# Minibinder substitutions against a cupin domain-containing protein from Azovibrio restrictus

Target: MTAIIHFSTAQAEASLDHPRPERLLSAHNPARLTRNFYTHASGALSAGEWCCEPGRWRIAFAAGKAEYFHVLEGRLSIADESGLAVHFRAGEGGVIPAGFTGVFTVHEAVRKHYVVFELGDAQ

Starting binder: QSPSEEAKEDFERKLRDFKRVRRNFIRALEEGYDMTLGEAKNKVELLKRMAKELKEMAEELAKQ

Computed backbone of the complex, before any changes:
């Protein structure tokens, strides 16, 4: 049975993790908490909520992975390899495009909603 | 298109989805692409469901 999912009332296991130490750029290794509320049957799309303590680390997205997000609380920035940083606070959203490599910084503890698209070839 | 041809196309589509999810998972592990623990757990659970579905589809196709 297919039902509408409301992120505020839905149940999802909270998964705790941290950036890999070899990618960490801040002194404190921030805790990250993910609640994934939906995954499409094809596996191409998932959606949920993410929380993260202040911290800074390198990110790398696979060529077929992109993420839309909307910040609900806190402040973050994402910088590309040239050092150009784009900043986001509560009420703002953006896209991390496929294949992106750069630096993710959480300035004030973040809560965001996300949608991840993971497309690619079947070969 | 006949029901038999449609069923084969459904199987092939599900198999392609399975292969893509598996490859994306393995590549992320090997190349160090971003994947949270929650995302990894969800991918494993999805692959398990897909495998069960593919088995059921194959059994139905074998009856034809």
């Amino acid at each position: 049975m297919t039902a509408i999912i409301h992120f505020s009332t839905a149940q999802a296991e909270a998964s705790l993790d941290h950036p890999r130490p070899e990618r960490l750029l801040s002194a404190h290794n921030p805790a990250r908490l993910t609640r994934n509320f939906y995954t499409h049957a094809s596996g191409a799309l998932s959606a949920g909520e993410w929380c993260c303590e202040p911290g800074r680390w390198r990110i790398a997205f696979a060529a077929g992975k992109a993420e839309y997000f909307h910040v609900l609380e806190g402040r973050l920035s994402i910088a590309d390899e040239s050092g150009l940083a784009v900043h986001f606070r509560a009420g703002e959203g953006g896209v991390i495009p496929a294949g992106f490599t750069g630096v993710f910084t959480v300035h004030e503890a973040v809560r965001k909603h996300y949608v991840v698209f993971e497309l690619g070839d079947a070969q | 298109q006949s029901p038999s041809e449609e069923a084969k196309e459904d199987f092939e589509r599900k198999l392609r989805d399975f292969k893509r999810v598996r490859r994306n998972f393995i590549r992320a592990l090997e190349e160090g692409y971003d994947m949270t623990l929650g995302e990894a757990k969800n991918k494993v659970e999805l692959l398990k469901r897909m495998a069960k579905e593919l088995k059921e589809m194959a059994e139905e196709l074998a009856k034809q």

Every structure and binding outcome here comes from computation, not experiment.

## Phenylalanine in place of Asn24, glutamate in place of Lys41

This pair of substitutions is predicted to strengthen binding, and the variant becomes the parent. In the binder's first helix, Asn24 touches only target Glu118, whereas phenylalanine also reaches Ala62, Gly64 and Leu119. Binder Val21 now meets target Gly43 too. In the second helix, Glu41 gives up lysine's salt bridge to target Glu13 and only grazes Ser15. The ring's broader packing is a plausible source of the gain, but neither substitution is tested alone.

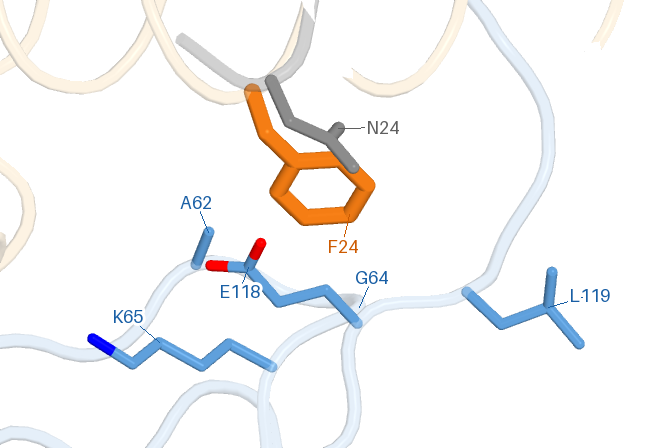
Phenylalanine in place of Asn24 with target Ala62, Gly64, Lys65, Glu118 and Leu119; the old side chain is gray, the new one orange and the target's residues blue. Throughout, dashed lines are the polar contacts of just the one model drawn; the description keeps to bonds found in a majority of the models.

## Leucine in place of Lys43

Introducing leucine here sharply decreases predicted affinity, so Lys43 stays. From the second helix, the lysine forms a salt bridge with target Glu118. Leucine cannot pair with that carboxylate, and the variant has no reliable docked position. Binder Glu39 also lies near Glu118 in the starting design, so the lysine may be offsetting repulsion between two acids.

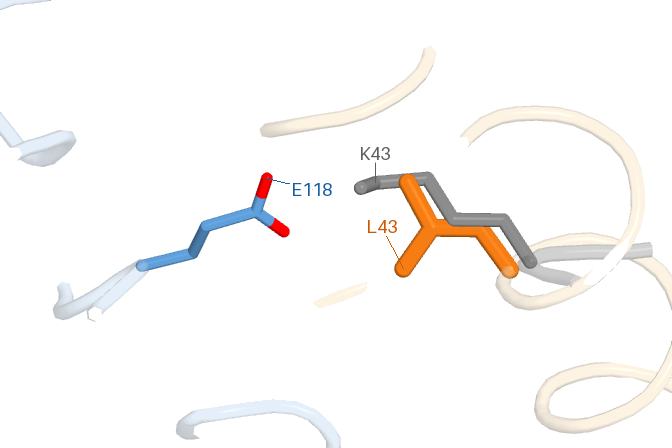
Leucine in place of Lys43, with target Glu118.

## Lysine in place of Arg20

Should lysine be adopted here, the target is expected to be held far more weakly. Binder Arg20, in the first helix, hydrogen-bonds to the backbone of target Ser42 and Glu118 and lies against Ala44 and Leu119. With lysine, no convincing complex emerges. The charge is the same, so arginine's reach and multiple hydrogen-bond donors probably matter. The parent keeps Arg20.

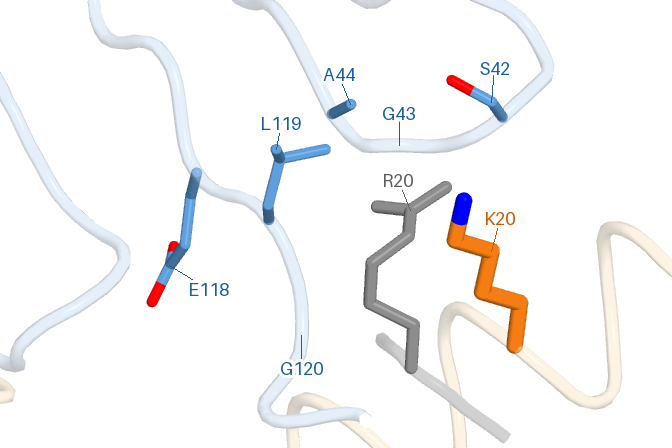
Lysine in place of Arg20, with target Ser42, Gly43, Ala44, Glu118, Leu119 and Gly120.

## Lysine in place of Arg23

The predicted effect of this substitution is roughly neutral, and the parent is unchanged. Binder Arg23, a turn further along the helix, only brushes target Gln123 in the parent. Lysine forms a salt bridge with target Asp121, but an ion pair near the target's chain end may be too exposed and mobile to add much.

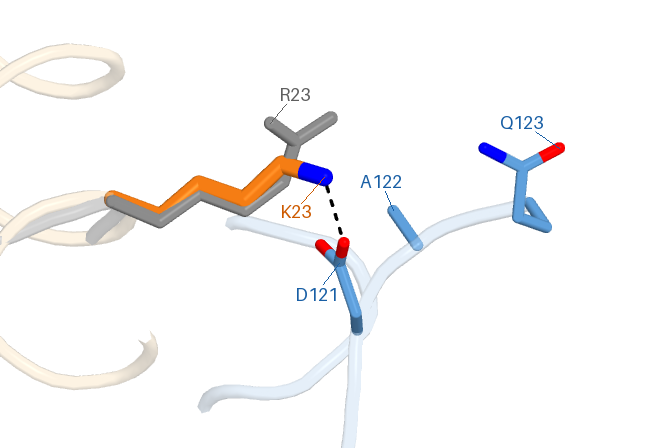
Lysine in place of Arg23, with target Asp121, Ala122 and Gln123.

## Alanine in place of Arg23, phenylalanine in place of Arg27

Computed for these two first-helix substitutions: weaker binding, so neither is kept. Ala23 trades arginine's slight contact with target Gln123 for one with Ala122. Binder Arg27 has no consistent partner, while phenylalanine rests against target Ala62, Ala122 and Gln123. Binder Phe24 and Thr36 also gain contacts.

However, binder Asp34 loses its salt bridge to target Arg23, its packing against Ile59 and a hydrogen bond to the Ala60 backbone. Those losses may outweigh the gains, though they cannot be assigned to either substitution.

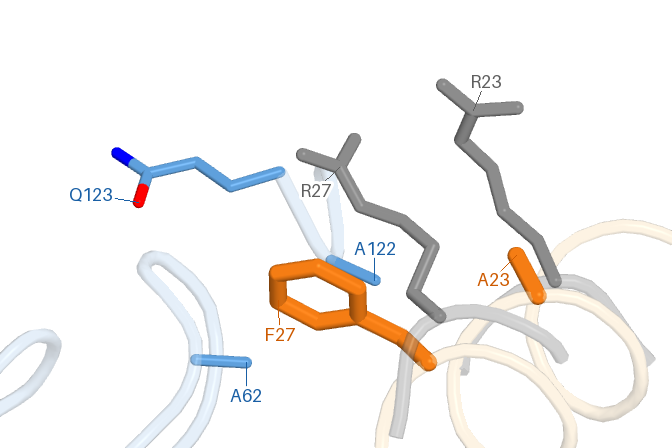
Phenylalanine in place of Arg27 and alanine in place of Arg23, with target Ala62, Ala122 and Gln123.

## Methionine in place of Arg27

Methionine here is predicted to leave binding about the same and is not carried forward. Unlike the unengaged arginine, it settles against target Ala122. Binder Ala28 gains a backbone hydrogen bond to target Arg20, and binder Asn42 meets target Asn36. These added contacts bring no clear benefit.

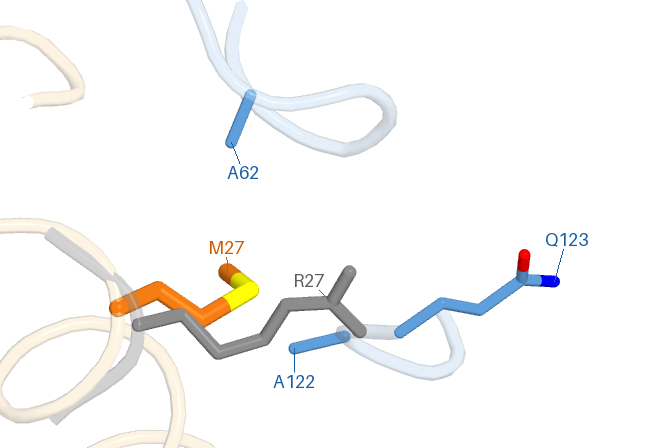
Methionine in place of Arg27, with target Ala62, Ala122 and Gln123.

## Histidine in place of Gly38

Introducing histidine greatly lowers modelled affinity, and the parent stands. Gly38, in the second helix, makes a backbone hydrogen bond to target Ser15, so the binder sits close to the target's strand here. The variant cannot be placed with confidence, which suggests too little room for an imidazole ring.

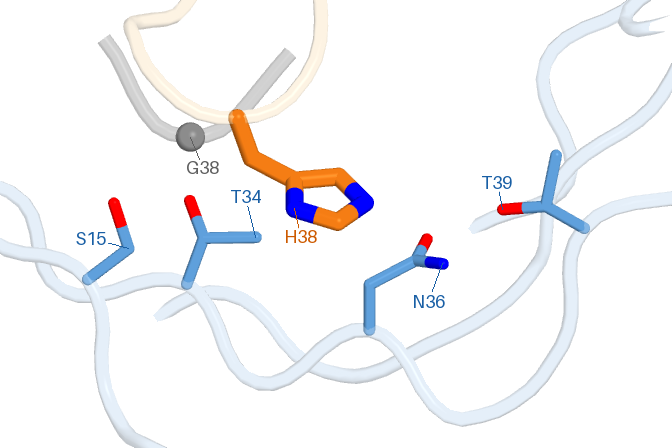
Histidine in place of Gly38, with target Ser15, Thr34, Asn36 and Thr39.

## Methionine in place of Asp34

With methionine here, the target is expected to be held much more loosely. Asp34, in the loop between the binder's helices, forms a salt bridge with target Arg23 and packs against Ile59 and Phe61. Both its side chain and its backbone hydrogen-bond to the target's Ala60 backbone, and its backbone also bonds to Lys65. Methionine lacks the carboxylate that presumably holds this arrangement together, and no dependable binding mode is found. Asp34 stays.

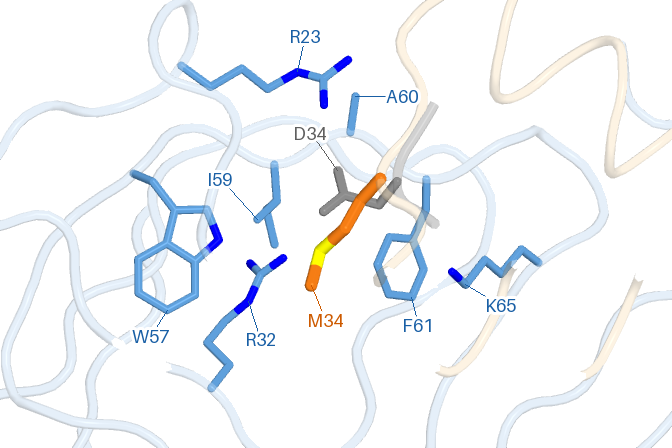
Methionine in place of Asp34, with target Arg23, Arg32, Trp57, Ile59, Ala60, Phe61 and Lys65.

## Isoleucine in place of Tyr33

The computed effect of isoleucine is strongly detrimental, so it is dropped. Tyr33, also in the binder's loop, lies across target Ala60, Phe61 and Ala62. With isoleucine, the binder's placement becomes uncertain. A shorter, branched side chain probably cannot cover the surface that a flat ring does, however hydrophobic it is.

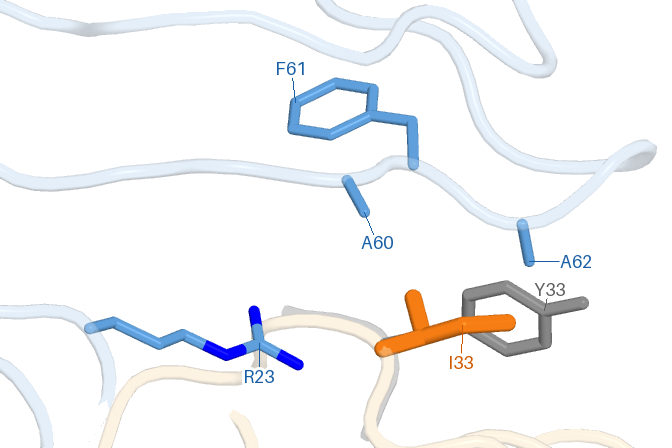
Isoleucine in place of Tyr33, with target Arg23, Ala60, Phe61 and Ala62.

## Alanine in place of Gly38

Computed for alanine: tighter binding, making this variant the new parent. Glycine's backbone hydrogen bond to target Ser15 gives way to packing against target Thr34. Taken with the histidine result, this suggests a space that fits a methyl group but not a ring. Alanine's greater helix propensity may also help.

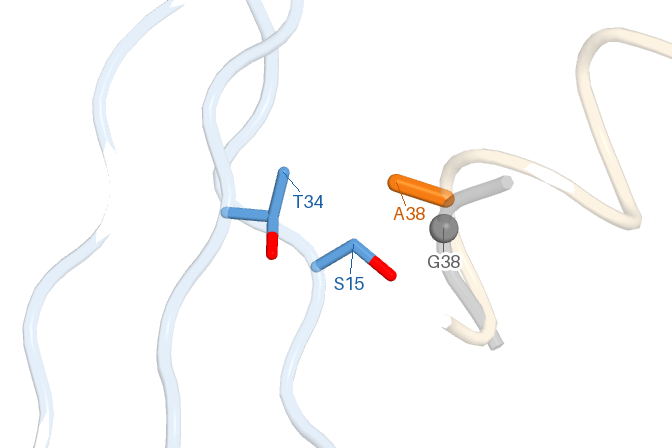
Alanine in place of Gly38, with target Ser15 and Thr34.

## Valine in place of Leu46

Valine is predicted to make little difference to binding, and the parent keeps leucine. Leu46, in the second helix, just skims target Thr39, Ala41 and Gly43. Valine still skims Thr39 and Gly43, while binder Arg49 gains a hydrogen bond to the target's Ala41 backbone. Such light contact seems to tolerate a smaller nonpolar side chain.

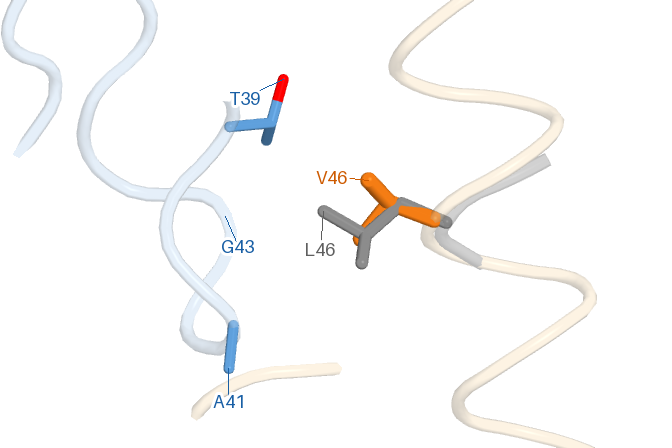
Valine in place of Leu46, with target Thr39, Ala41 and Gly43.

## Serine in place of Lys43

Introducing serine causes a large fall in predicted affinity, so Lys43 again stays. Serine is polar, but it is short and uncharged and cannot replace the salt bridge to target Glu118. As with leucine, the complex is left poorly defined. Together, the two variants point to a need for a long, positively charged side chain.

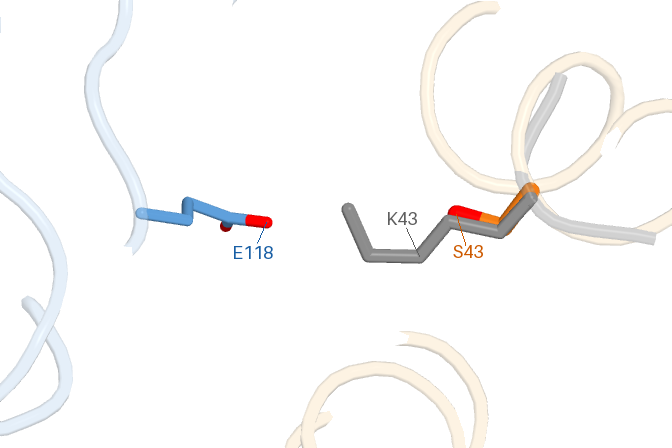
Serine in place of Lys43, with target Glu118.

## Aspartate in place of Gly32

Should aspartate be adopted, the target is expected to be held more weakly, so the parent keeps glycine. Gly32, in the binder's loop, makes a backbone hydrogen bond to target Arg23. Aspartate preserves it and adds salt bridges to target Arg20 and Arg23, so the contacts do not explain the loss. One possibility is that the loop needs a backbone conformation that glycine adopts more easily.

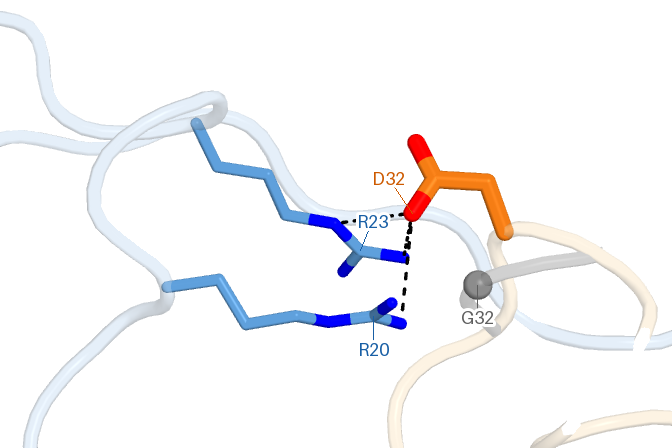
Aspartate in place of Gly32, with target Arg20 and Arg23.

## Lysine in place of Leu46

The modelled effect of lysine is highly unfavorable, and it is not kept. Where leucine makes only glancing contacts, lysine presses against target Ser42 and hydrogen-bonds to its backbone. Meanwhile, binder Asp17 loses contact with Ser42, and binder Arg20 loses both its bond to the Ser42 backbone and its packing against Leu119. Lysine appears to compete with that arginine for the same target loop, which nonpolar valine would not do.

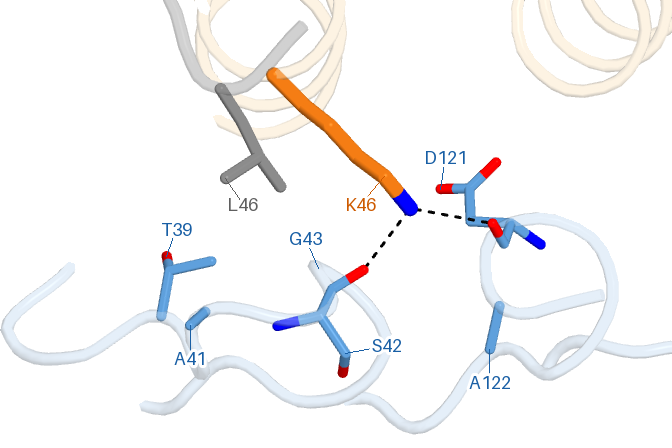
Lysine in place of Leu46, with target Thr39, Ala41, Ser42, Gly43, Asp121 and Ala122.

## Arginine in place of Met35

Computed for arginine: far weaker binding, leaving the parent as it is. Met35, in the binder's loop, has only a marginal contact with target Lys65, yet the variant yields no trustworthy complex. That contact alone does not explain so large a drop. Arginine may repel Lys65, or methionine may help support the loop's shape.

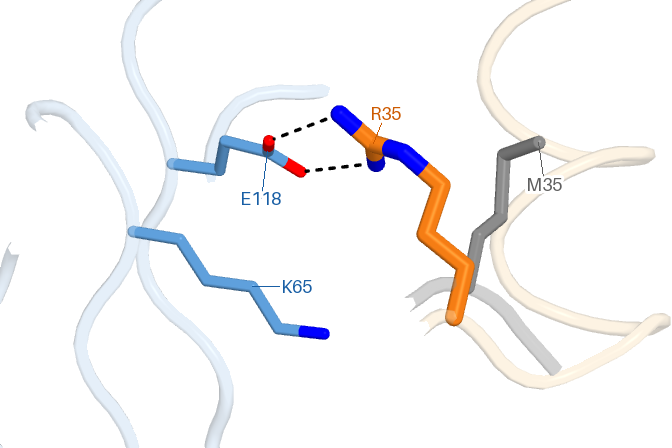
Arginine in place of Met35, with target Lys65 and Glu118.

## Alanine in place of Arg27

Alanine here is predicted to strengthen binding, and the variant becomes the parent. By now, binder Arg27 rests against target Ala122, which alanine scarcely reaches. Binder Arg23 exchanges its contact with Ala122 for a hydrogen bond to the Gly120 backbone, and binder Phe24 extends its packing to Gly120 and Asp121. Removing bulk may let the target's tail settle against these neighbors. That would fit the lack of gain from the larger methionine, although it was tried in an earlier parent.

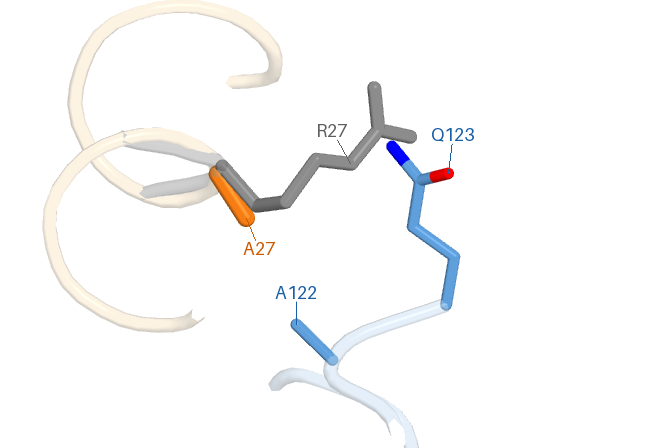
Alanine in place of Arg27, with target Ala122 and Gln123.

## Tyrosine in place of Asp34

Introducing tyrosine steeply reduces predicted affinity, and Asp34 is retained. In this parent, the aspartate has no salt bridge to target Arg23, but it still packs against Ile59, Ala60 and Phe61 and hydrogen-bonds to Ala60 and Lys65. Tyrosine, like methionine, gives no credible docked structure. The site seems to need a compact hydrogen-bond acceptor.

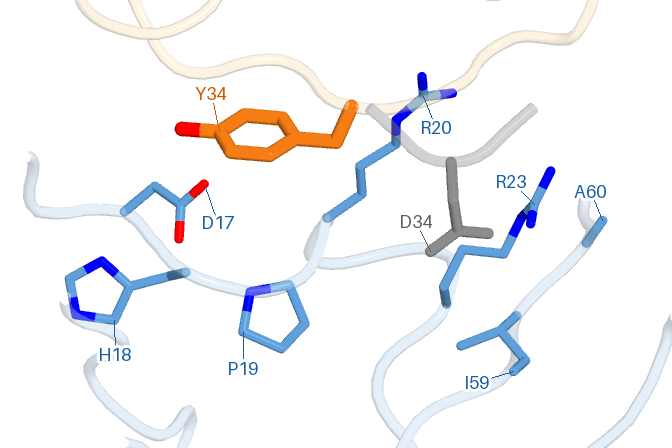
Tyrosine in place of Asp34, laid onto the earlier design's pose, with target Asp17, His18, Pro19, Arg20, Arg23, Ile59 and Ala60.

## The best design and what the target wants

The best design carries Phe24, Ala27, Ala38 and Glu41. It is predicted to bind far better than the starting binder, with a confidently modelled interface.

Its sequence: QSPSEEAKEDFERKLRDFKRVRRFFIAALEEGYDMTLAEAENKVELLKRMAKELKEMAEELAKQ

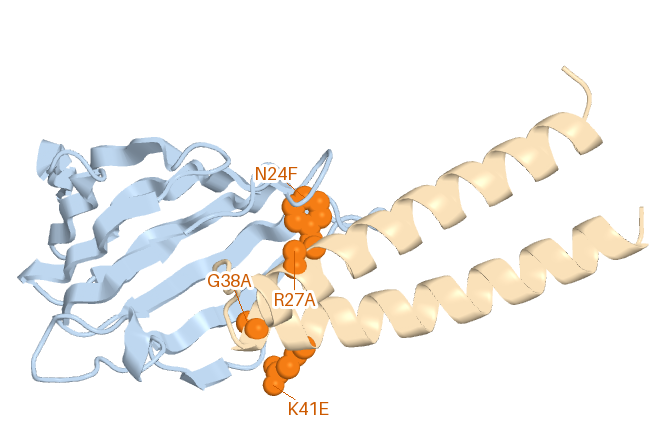
The whole final complex, with the target pale blue, the binder pale orange and the side chains that differ from the start as orange spheres.

The predictions favor a binder that engages two main regions. Around target Ser42 and Glu118, they favor arginine at binder position 20 for backbone hydrogen bonds and lysine at 43 for a salt bridge. Along target Ile59 to Lys65, they favor a binder loop with Gly32, an aromatic ring at 33, a compact aspartate at 34 and Met35. Phe24 spans the two regions, although its benefit is only seen together with Glu41.

Small side chains are favored at binder positions 27 and 38, where alanine is predicted to improve binding. Position 23 tolerates either arginine or lysine, and position 46 either leucine or valine.

The predictions argue against a ring at 38, bulky replacements for Asp34, removing the charge at 43, lysine at 20, and positive charges at 35 or 46. They also give little reason to add contacts for their own sake: new salt bridges at 23 and 32 bring no predicted gain, and a new hydrogen bond at 46 comes with the loss of established ones nearby.